Mutating an antibody Fv against a ribonuclease P protein

How do you grip a surface that would be quite content in water? This site, on the ribonuclease P protein component of an unclassified Flavobacteriaceae bacterium, is mostly helical and full of charged and polar side chains, with only scattered hydrophobic ones. A binder has to replace the hydrogen bonds to water that it breaks while finding enough nonpolar surface to bury.

Target: MFSLPKLFRLKNENQIKLLFDKGKTITYGGITLKYLQTNDELKVGFSAPKRRFPKAVLRNKIKRRMRESFRLQYREILGVDFKGLGYFIFTSKKEVKTSDVHRTFTNILTKWKNSEA

Starting Fv: VH: DVQLQESGPSLVKPSQTLSLTCSVTGDSLTRHYWSWIRKFPGNRLEYMGYVIYKGDAYYNPSLKSRISITRDTSKNQYYLDLNSVTTEDTATYYCANGFLRYWGQGTLVTVSA VL: DIVLTQSPATLSVTPGNSVSLSCRASQSEYIVVHWYQQKSHESPRLLIKYNRERLSGIPSRFRGRGRGTRFRLSINSVETEDFGMYFCQQNLGATITFGGGTKLEIK

Structure prediction before any mutation:
């Protein structure tokens, strides 16, 4: 219940490469989304750059917050039949409060849905 | 279907803390953001904030440190505490999920000496 | 904060006639609005989300549209049950905000 379903996780290296080569970008609140419309079921990935956050504990905390925000919001904002690839990159220069991550995801996901309209 | 029900006092004196409970049935607190909204006399709506099951909360900056939203997942309830109230806090208070699809019936709270 | 300005404040209509309620946002980038109805002594009822998506059970006479900063809720052939308050709401930026409302009343 508390985890993002495994089918939604973007792990395929070719899909990730395609996304970064051809994808569009939304940036809000220190998070950048690379996204691409596809005909396949939704897949998403999350990143906290090691260069900016050298401690693994902090990187994992950031990724978990992003995953949790996505899990709580994607069905309502995007819809259960939404298609595409997305990769969320934490680009903030500093750690932010968990509530800021939630608001950031509300904004990014709403913009993503509206971009596909 | 998710159902929400507000409970708490209908009258609070100035400078006291307004405390309300929202009881949730039909879903677990783990599935949504859980919000408080109020409607002032004159039909103005104000979003107050939310909490999630882990306890993380967001508060409208206009309420700053006066507001606390907490939860008890074992009771499937979440709570509003609004400190240092004045007569300007007189409103109908609603609980709702974070996307404001499911609303409680509302409870009028009057702040009066 | 994103300010939503609703107009008119009050709209008087004879049942059977059609109306259009206006909501204007202070910012235009990617904004969408959601529309609520609130009748006397009831809680708000979500009618339309994301500009035009009617919720299940909402009559087809309710239609939403908009882009940029300008959004509208149309009610074709107003019925007596439609009278009440209507609010637009947005969920971008720092916090959720609501418009000031339009009262739809019998002429």
């Amino acid at each position: 219940m508390f985890s993002l379903p495994k089918l939604f996780r973007l792990k395929n290296e070719n899909q990730i490469k395609l996304l970064f080569d051809k994808g569009k970008t939304i940036t809000y609140g220190g998070i950048t989304l690379k996204y691409l419309q596809t005909n396949d079921e939704l897949k998403v990935g999350f990143s906290a750059p090691k260069r900016r956050f050298p401690k693994a504990v902090l990187r994992n905390k950031i990724k978990r917050r992003m995953r949790e925000s996505f899990r709580l919001q994607y069905r309502e904002i995007l819809g259960v039949d939404f298609k595409g690839l997305g990769y969320f990159i934490f680009t903030s220069k500093k750690e932010v409060k968990t509530s800021d991550v939630h608001r950031t995801f509300t904004n990014i996901l709403t913009k993503w849905k509206n971009s596909e309209a | 279907d998710v159902q929400l029900q507000e409970s708490g006092p209908s009258l609070v004196k100035p400078s006291q803390t307004l405390s309300l409970t929202c009881s949730v049935t039909g879903d677990s607190l783990t599935r949504h953001y859980w919000s408080w909204i109020r409607k002032f006399p004159g039909n103005r709506l104000e979003y107050m904030g939310y909490v999630i099951y882990k306890g993380d909360a967001y508060y409208n900056p206009s309420l700053k440190s006066r507001i606390s939203i907490t939860r008890d997942t074992s009771k499937n309830q979440y709570y509003l505490d609004l400190n240092s109230v004045t007569t300007e806090d007189t409103a109908t208070y609603y609980c709702a999920n974070g996307f404001l699809r499911y609303w409680g019936q509302g409870t009028l709270v009057t702040v009066s000496a | 904060d994103i300010v939503l300005t609703q107009s008119p404040a009050t709209l008087s209509v004879t049942p059977g006639n059609s109306v259009s309620l206006s909501c204007r946002a202070s910012q235009s980038e990617y904004i969408v609005v959601h529309w609520y109805q609130q009748k006397s002594h009831e809680s708000p009822r979500l009618l339309i989300k994301y500009n035009r998506e009617r919720l299940s059970g909402i009559p087809s006479r309710f239609r939403g549209r908009g882009r940029g900063t300008r959004f509208r809720l149309s009610i074709n052939s107003v019925e007596t049950e439609d009278f009440g308050m209507y609010f637009c709401q947005q969920n971008l930026g720092a916090t959720i905000t609501f418009g000031g409302g339009t009262k739809l009343e019998i002429k």

Every structure and outcome here is computed, with binding predicted from how a model scores the interface, and nothing is measured. Numbering runs sequentially along each chain, without an antibody numbering scheme. Binder residues are labelled heavy or light, and each round mutates the incumbent, the best design so far.

Round 1. Heavy R101->Q in CDR-H3 and light G93->L in CDR-L3 give a design that is far inferior by the score. Heavy R101 has no consistent contact, whereas the backbone of light G93 hydrogen bonds to target Y28, R103 and N107. The variant cannot be placed reliably on the target. Leucine may crowd a loop that approaches this closely, though the heavy mutation could also contribute.

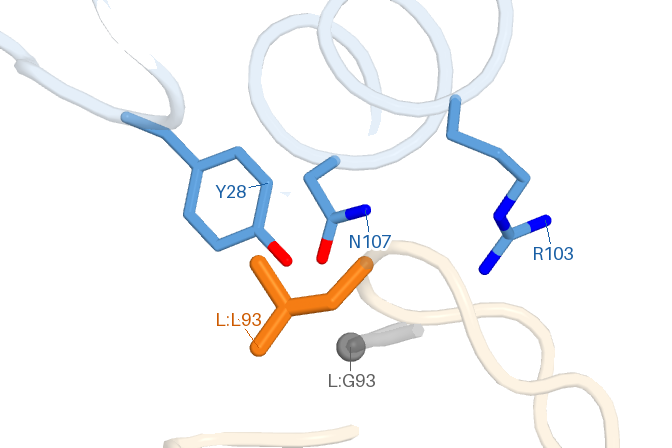
Light G93->L near target Y28, R103 and N107, overlaid on the earlier design's pose, with the old side chain gray, the new one orange and target residues blue. Here and below, any dashes link polar atoms that lie close in one sampled model; only those that persist from model to model count as bonds in the text.

Round 2. With light Y30->T in CDR-L1 and light G93->Y, the Fv is expected to be a much weaker binder. Light Y30 rests against target K111, and threonine has far less surface to offer that lysine's long chain. Meanwhile a bulky ring lands at light 93. No dependable binding arrangement emerges, and either change might be responsible.

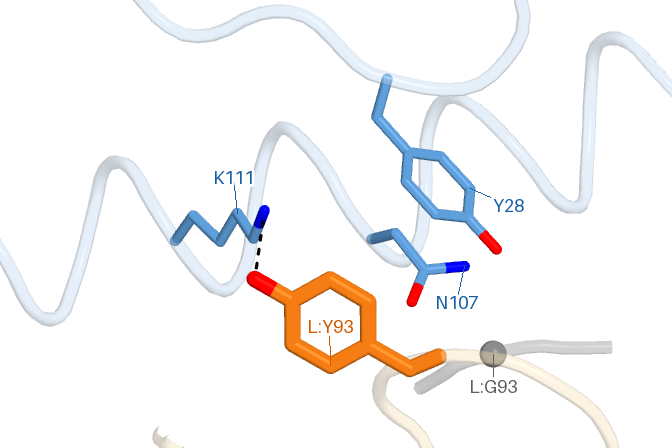
Light G93->Y with target Y28, N107 and K111.

Round 3. Heavy Y33->S in CDR-H1, heavy Y50->G in CDR-H2 and light N91->G in CDR-L3 leave the design greatly inferior by the score. In the incumbent, heavy Y33 lies against target L72, Q73 and H102, hydrogen bonding to the last two. Heavy Y50 grazes target S99, H102 and R103, and light N91 hydrogen bonds to target R103 and touches T106. Shrinking all three probably hollows out the binding surface, and the model finds no convincing fit.

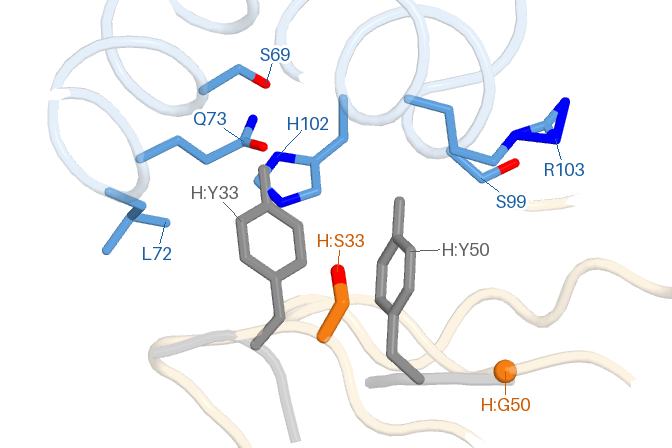
Heavy Y33->S and Y50->G with target L72, Q73, S99, H102 and R103.

Round 4. Light G93->Y returns alongside its neighbour, light A94->Q, and a far weaker binder is predicted. Light A94 only brushes target Y28 and R103, so it has little to lose, although glutamine adds bulk. The placement is again uncertain. Light Y30 is intact this time, which points suspicion toward the CDR-L3 mutations.

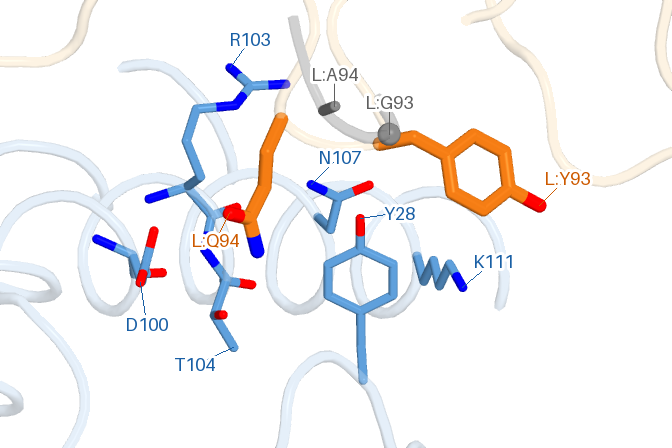
Light G93->Y and A94->Q overlaid on the earlier design's pose, near target Y28, R103 and N107.

Round 5. The combination of heavy F99->Y in CDR-H3, light R52->G in CDR-L2 and light G93->E is much inferior by the score. Heavy F99 sits against target Q73, E76 and I77, where an added hydroxyl would need both room and a partner. Light R52 has no lasting contact. With no trustworthy model of the complex and light G93 replaced again, this says little about tyrosine at heavy 99.

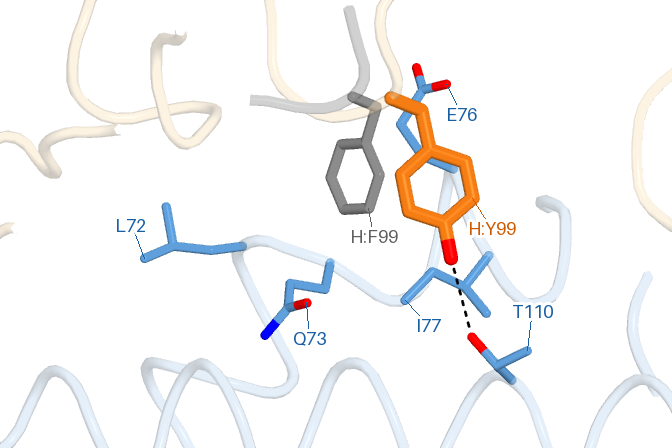
Heavy F99->Y with target Q73, E76 and I77.

Round 6. Light Y50->F in CDR-L2 plus light A94->E yields what is expected to be a stronger binder. The light 50 ring exchanges its contact with target K113 for I77 and T110, and light V32 also reaches target T110. Light E94, like the alanine, only skims target Y28 and R103. A less polar ring plausibly suits the isoleucine and the threonine methyl, but the mutations are not separated. Both go into the new incumbent.

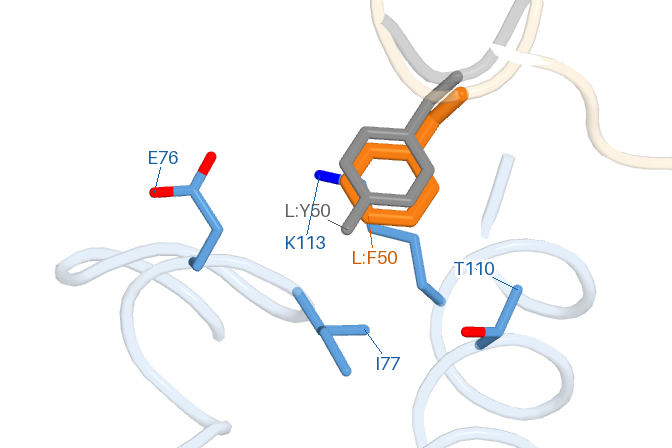
Light Y50->F with target E76, I77, T110 and K113.

Round 7. Heavy F99->R with light Y30->F is inferior by the score, and by a wide margin. Arginine might seem a natural partner for target E76, but it would also bring charge beside target I77 and remove the ring covering Q73, E76 and I77. Light Y30 has no stable contact in this incumbent. The variant has no reliable docking geometry, so these reasons remain guesses.

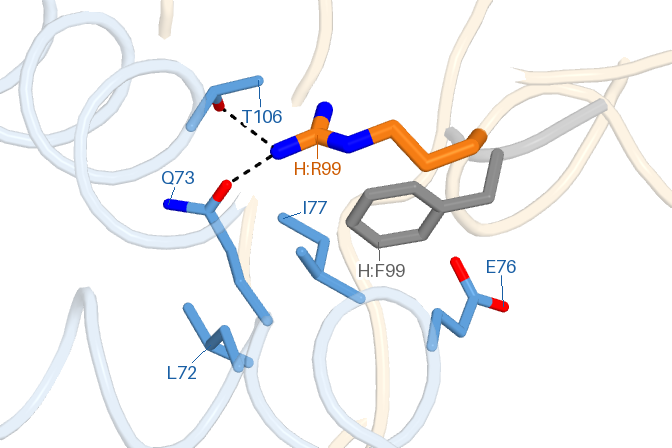
Heavy F99->R with target Q73, E76 and I77.

Round 8. Pairing light Y30->F with the reversion light F50->Y gives a much weaker predicted binder. Light F30 gains contact with target K111, and light Y50 keeps target I77 and T110 while adding K113. The only loss is light V32 against target T110. The contacts do not explain so large a drop.

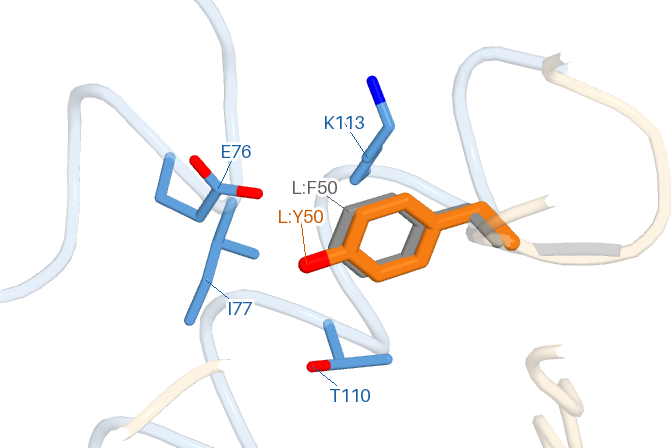
Light F50->Y with target I77, T110 and K113.

Round 9. Heavy I52->A in CDR-H2, heavy G98->Y in CDR-H3 and light N91->T are together superior by the score. Heavy 52 gives up target H102 and now just grazes T98. Heavy 98, previously without steady contact, lays its new ring against target H102 and T106 and hydrogen bonds to T106. Light T91 still hydrogen bonds to target R103, now through its backbone.

Elsewhere, heavy Y50 meets target S99, heavy D56 reaches target K97 and the S99 backbone, and light I96 loses its packing on target R103. The new tyrosine looks useful because it offers both a flat face and a polar tip, but the credit belongs to the trio, and all three are carried forward.

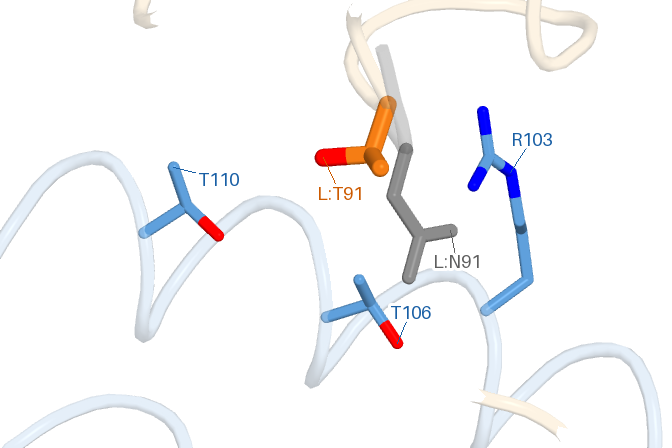
Light N91->T with target R103, T106 and T110.

Round 10. Expect a far weaker binder from heavy Y58->D in CDR-H2 with light G93->E. Heavy 58 loses its ring against target R103 and puts a negative charge near target D100, which is probably repulsive. Heavy D56 also slips off target K97. Light E93 keeps the backbone hydrogen bonds to target Y28, R103 and N107 and adds a salt bridge to K111, while heavy K54 pairs with target E68. So a side chain at light 93 can fit, and new salt bridges do not guarantee a better design.

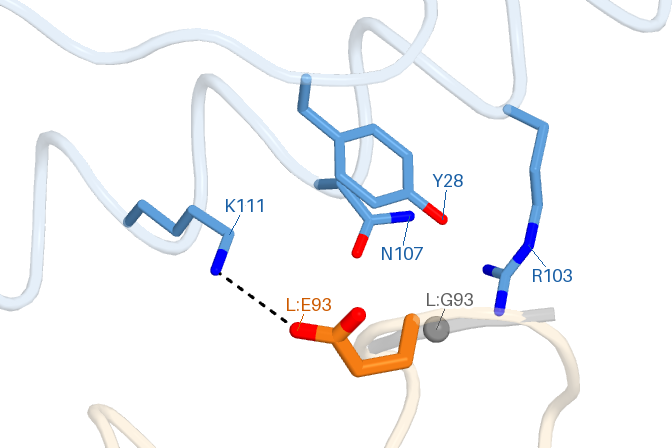
Light G93->E with target Y28, R103, N107 and K111.

Round 11. Heavy Y98->H, heavy F99->H and light G93->N make the Fv markedly inferior by the score. Histidine is smaller and more polar than either ring, so it may cover target H102 and T106 from heavy 98, and target I77 from heavy 99, less well. The backbone bonds of light G93 are also at stake. The complex is too uncertain to apportion blame.

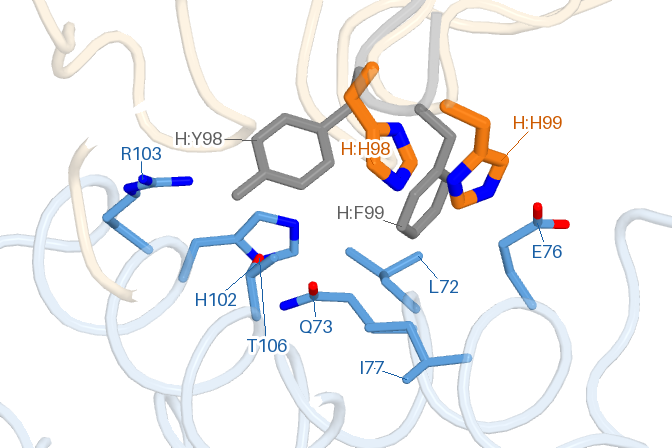
Heavy F99->H and Y98->H overlaid on the earlier design's pose, with target Q73, E76, I77, H102 and T106.

Round 12. Light Y30->H and the reversions light F50->Y and light T91->N come out about level by the score. Light 30, which lies on target K111 in this incumbent, now only brushes N114. Light Y50 keeps target I77 and adds K113, light N91 hydrogen bonds to target R103, and heavy K54 finds target E68. Unless the effects cancel, neither light F50 nor light T91 is essential. The incumbent stays.

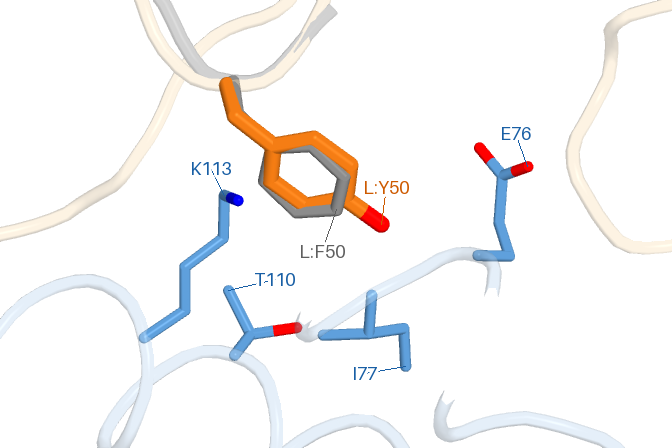
Light F50->Y with target I77, T110 and K113.

Round 13. A much weaker binder is expected after heavy Y33->D, light Y30->F and light L92->P. Heavy Y33 covers target L72 and H102, light Y30 contacts target K111, and light L92 in CDR-L3 lies against target N107 and T110. Aspartate sheds nonpolar surface, and proline could distort the loop next to light G93. No credible complex is found. Light Y30->F has now featured in three large drops, though never alone.

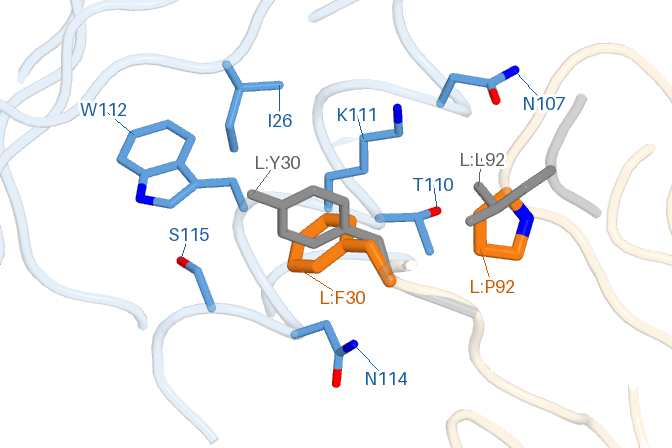
Light Y30->F and L92->P overlaid on the earlier design's pose, with target N107, T110, K111 and N114.

Round 14. Heavy K54->D in CDR-H2 and light I96->P in CDR-L3 produce a design that is superior by the score. Heavy D54 keeps the lysine's contact with target T98 and adds a hydrogen bond to it. Light P96 packs against target R103, which the isoleucine hardly reaches. Heavy Y53 also settles onto target L72 and T98, and heavy Y58 onto target S99. Aspartate suits a nearby hydroxyl, and proline may brace the loop against the arginine. The pair is kept in the new incumbent.

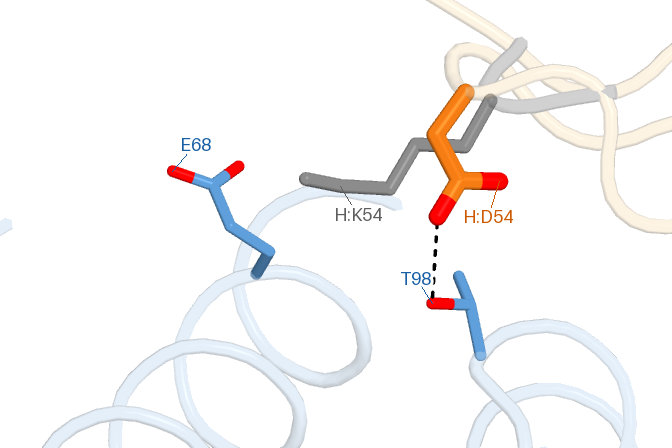
Heavy K54->D with target E68 and T98.

Round 15. Heavy A52->L, heavy Y58->N and light L92->F are predicted to make a weaker binder. Heavy L52 fills in against target T98, S99 and H102. Heavy N58 trades packing on target S99 and R103 for a hydrogen bond to D100. Light F92 keeps target N107 and gains Y28 and K111, but loses T110 and its backbone bond to R103. Light V32 picks up target T110, while heavy Y50 loses target R103 and heavy Y53 loses target T98. The repeated losses around that arginine probably outweigh the additions.

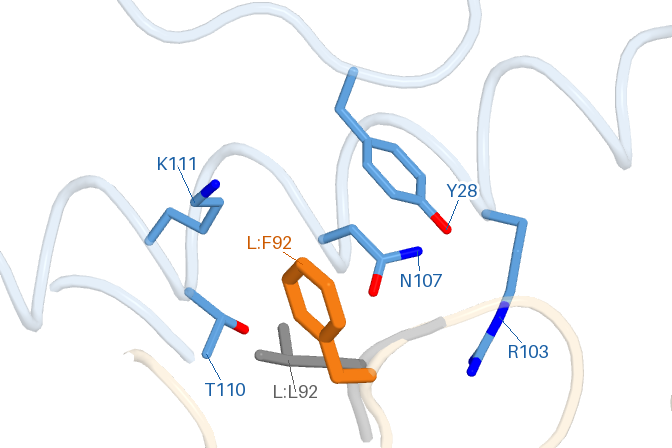
Light L92->F with target Y28, R103, N107, T110 and K111.

Round 16. Reverting with heavy D54->K and adding light E94->S leaves predicted binding essentially unchanged. Heavy 54 swaps target T98 for a salt bridge to E68. Heavy Y53 likewise leaves target T98 and hydrogen bonds to E68, heavy D56 loses target K97 and its T98 backbone bond, and light L92 gains target K111. Light S94 keeps its backbone bond to target R103, which needs no particular side chain. Heavy 54 seems to accept either charge, hinting that light P96 matters in round 14. The incumbent is retained.

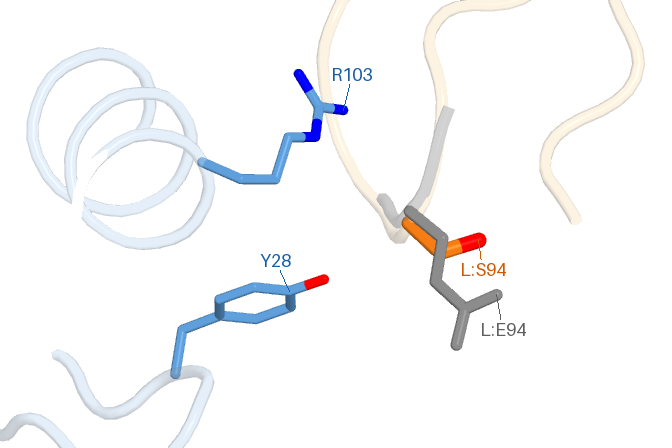
Light E94->S with target Y28 and R103.

Round 17. Heavy Y33->E with light E53->L in CDR-L2 roughly ties by the score. Heavy E33 loses target L72 but stays against H102 and hydrogen bonds to it. Light L53 forfeits the salt bridge to target K113. Heavy Y50 and light L92 each lose a contact with target R103, and heavy D56 its bond to the target T98 backbone. The contacts would suggest a decline, so they explain the tie poorly. Glutamate's reach may help it where serine and aspartate fall short, but those come with other mutations. Neither change is adopted.

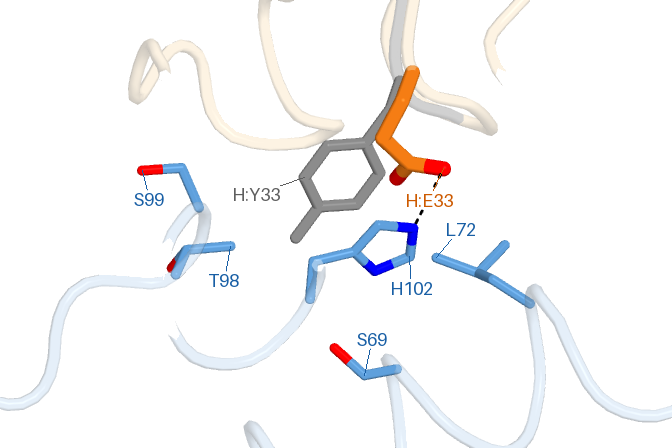
Heavy Y33->E with target L72, S99 and H102.

The best design overall comes from round 14 and is expected to be a far stronger binder than the start, with a confidently modelled interface. It carries heavy I52->A, K54->D and G98->Y, plus light Y50->F, N91->T, A94->E and I96->P.

Final Fv: VH: DVQLQESGPSLVKPSQTLSLTCSVTGDSLTRHYWSWIRKFPGNRLEYMGYVAYDGDAYYNPSLKSRISITRDTSKNQYYLDLNSVTTEDTATYYCANYFLRYWGQGTLVTVSA VL: DIVLTQSPATLSVTPGNSVSLSCRASQSEYIVVHWYQQKSHESPRLLIKFNRERLSGIPSRFRGRGRGTRFRLSINSVETEDFGMYFCQQTLGETPTFGGGTKLEIK

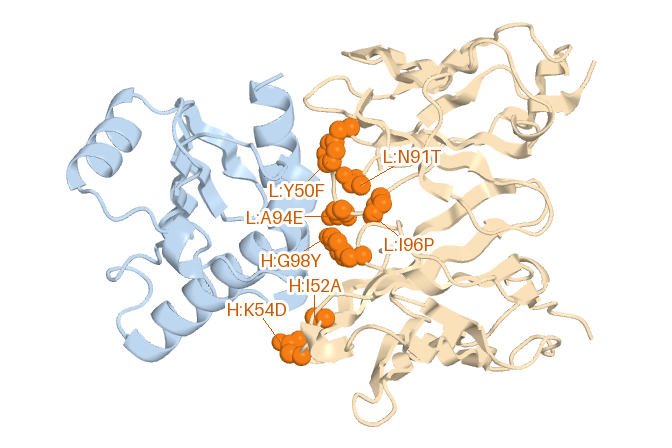
The whole final complex, with the target pale blue, the binder pale orange and side chains that differ from the start as orange spheres.

So what does this target want? The predictions favor surrounding target R103, with backbone hydrogen bonds from light 91 to 94 and packing from light P96, heavy Y50 and heavy Y58. They favor glycine at light 93 and leucine at light 92, both facing target N107. Aromatic rings suit the neighbouring helical surface: heavy Y98 at target H102 and T106, and heavy F99 and light F50 at target E76 and I77. Small heavy A52 accompanies close polar contacts from heavy D56 to target K97, T98 and S99, and light K49 supplies a positive partner for target E76.

There appears to be latitude at heavy 33 (tyrosine or glutamate), heavy 54 (either charge), light 30 (tyrosine or histidine) and light 50, 53, 91 and 94. The predictions argue against replacing light G93 or heavy F99, using phenylalanine at light 30, putting an acid near target D100, or stripping several interface side chains at once. Every round changes more than one residue, so each of these preferences is an inference from combinations.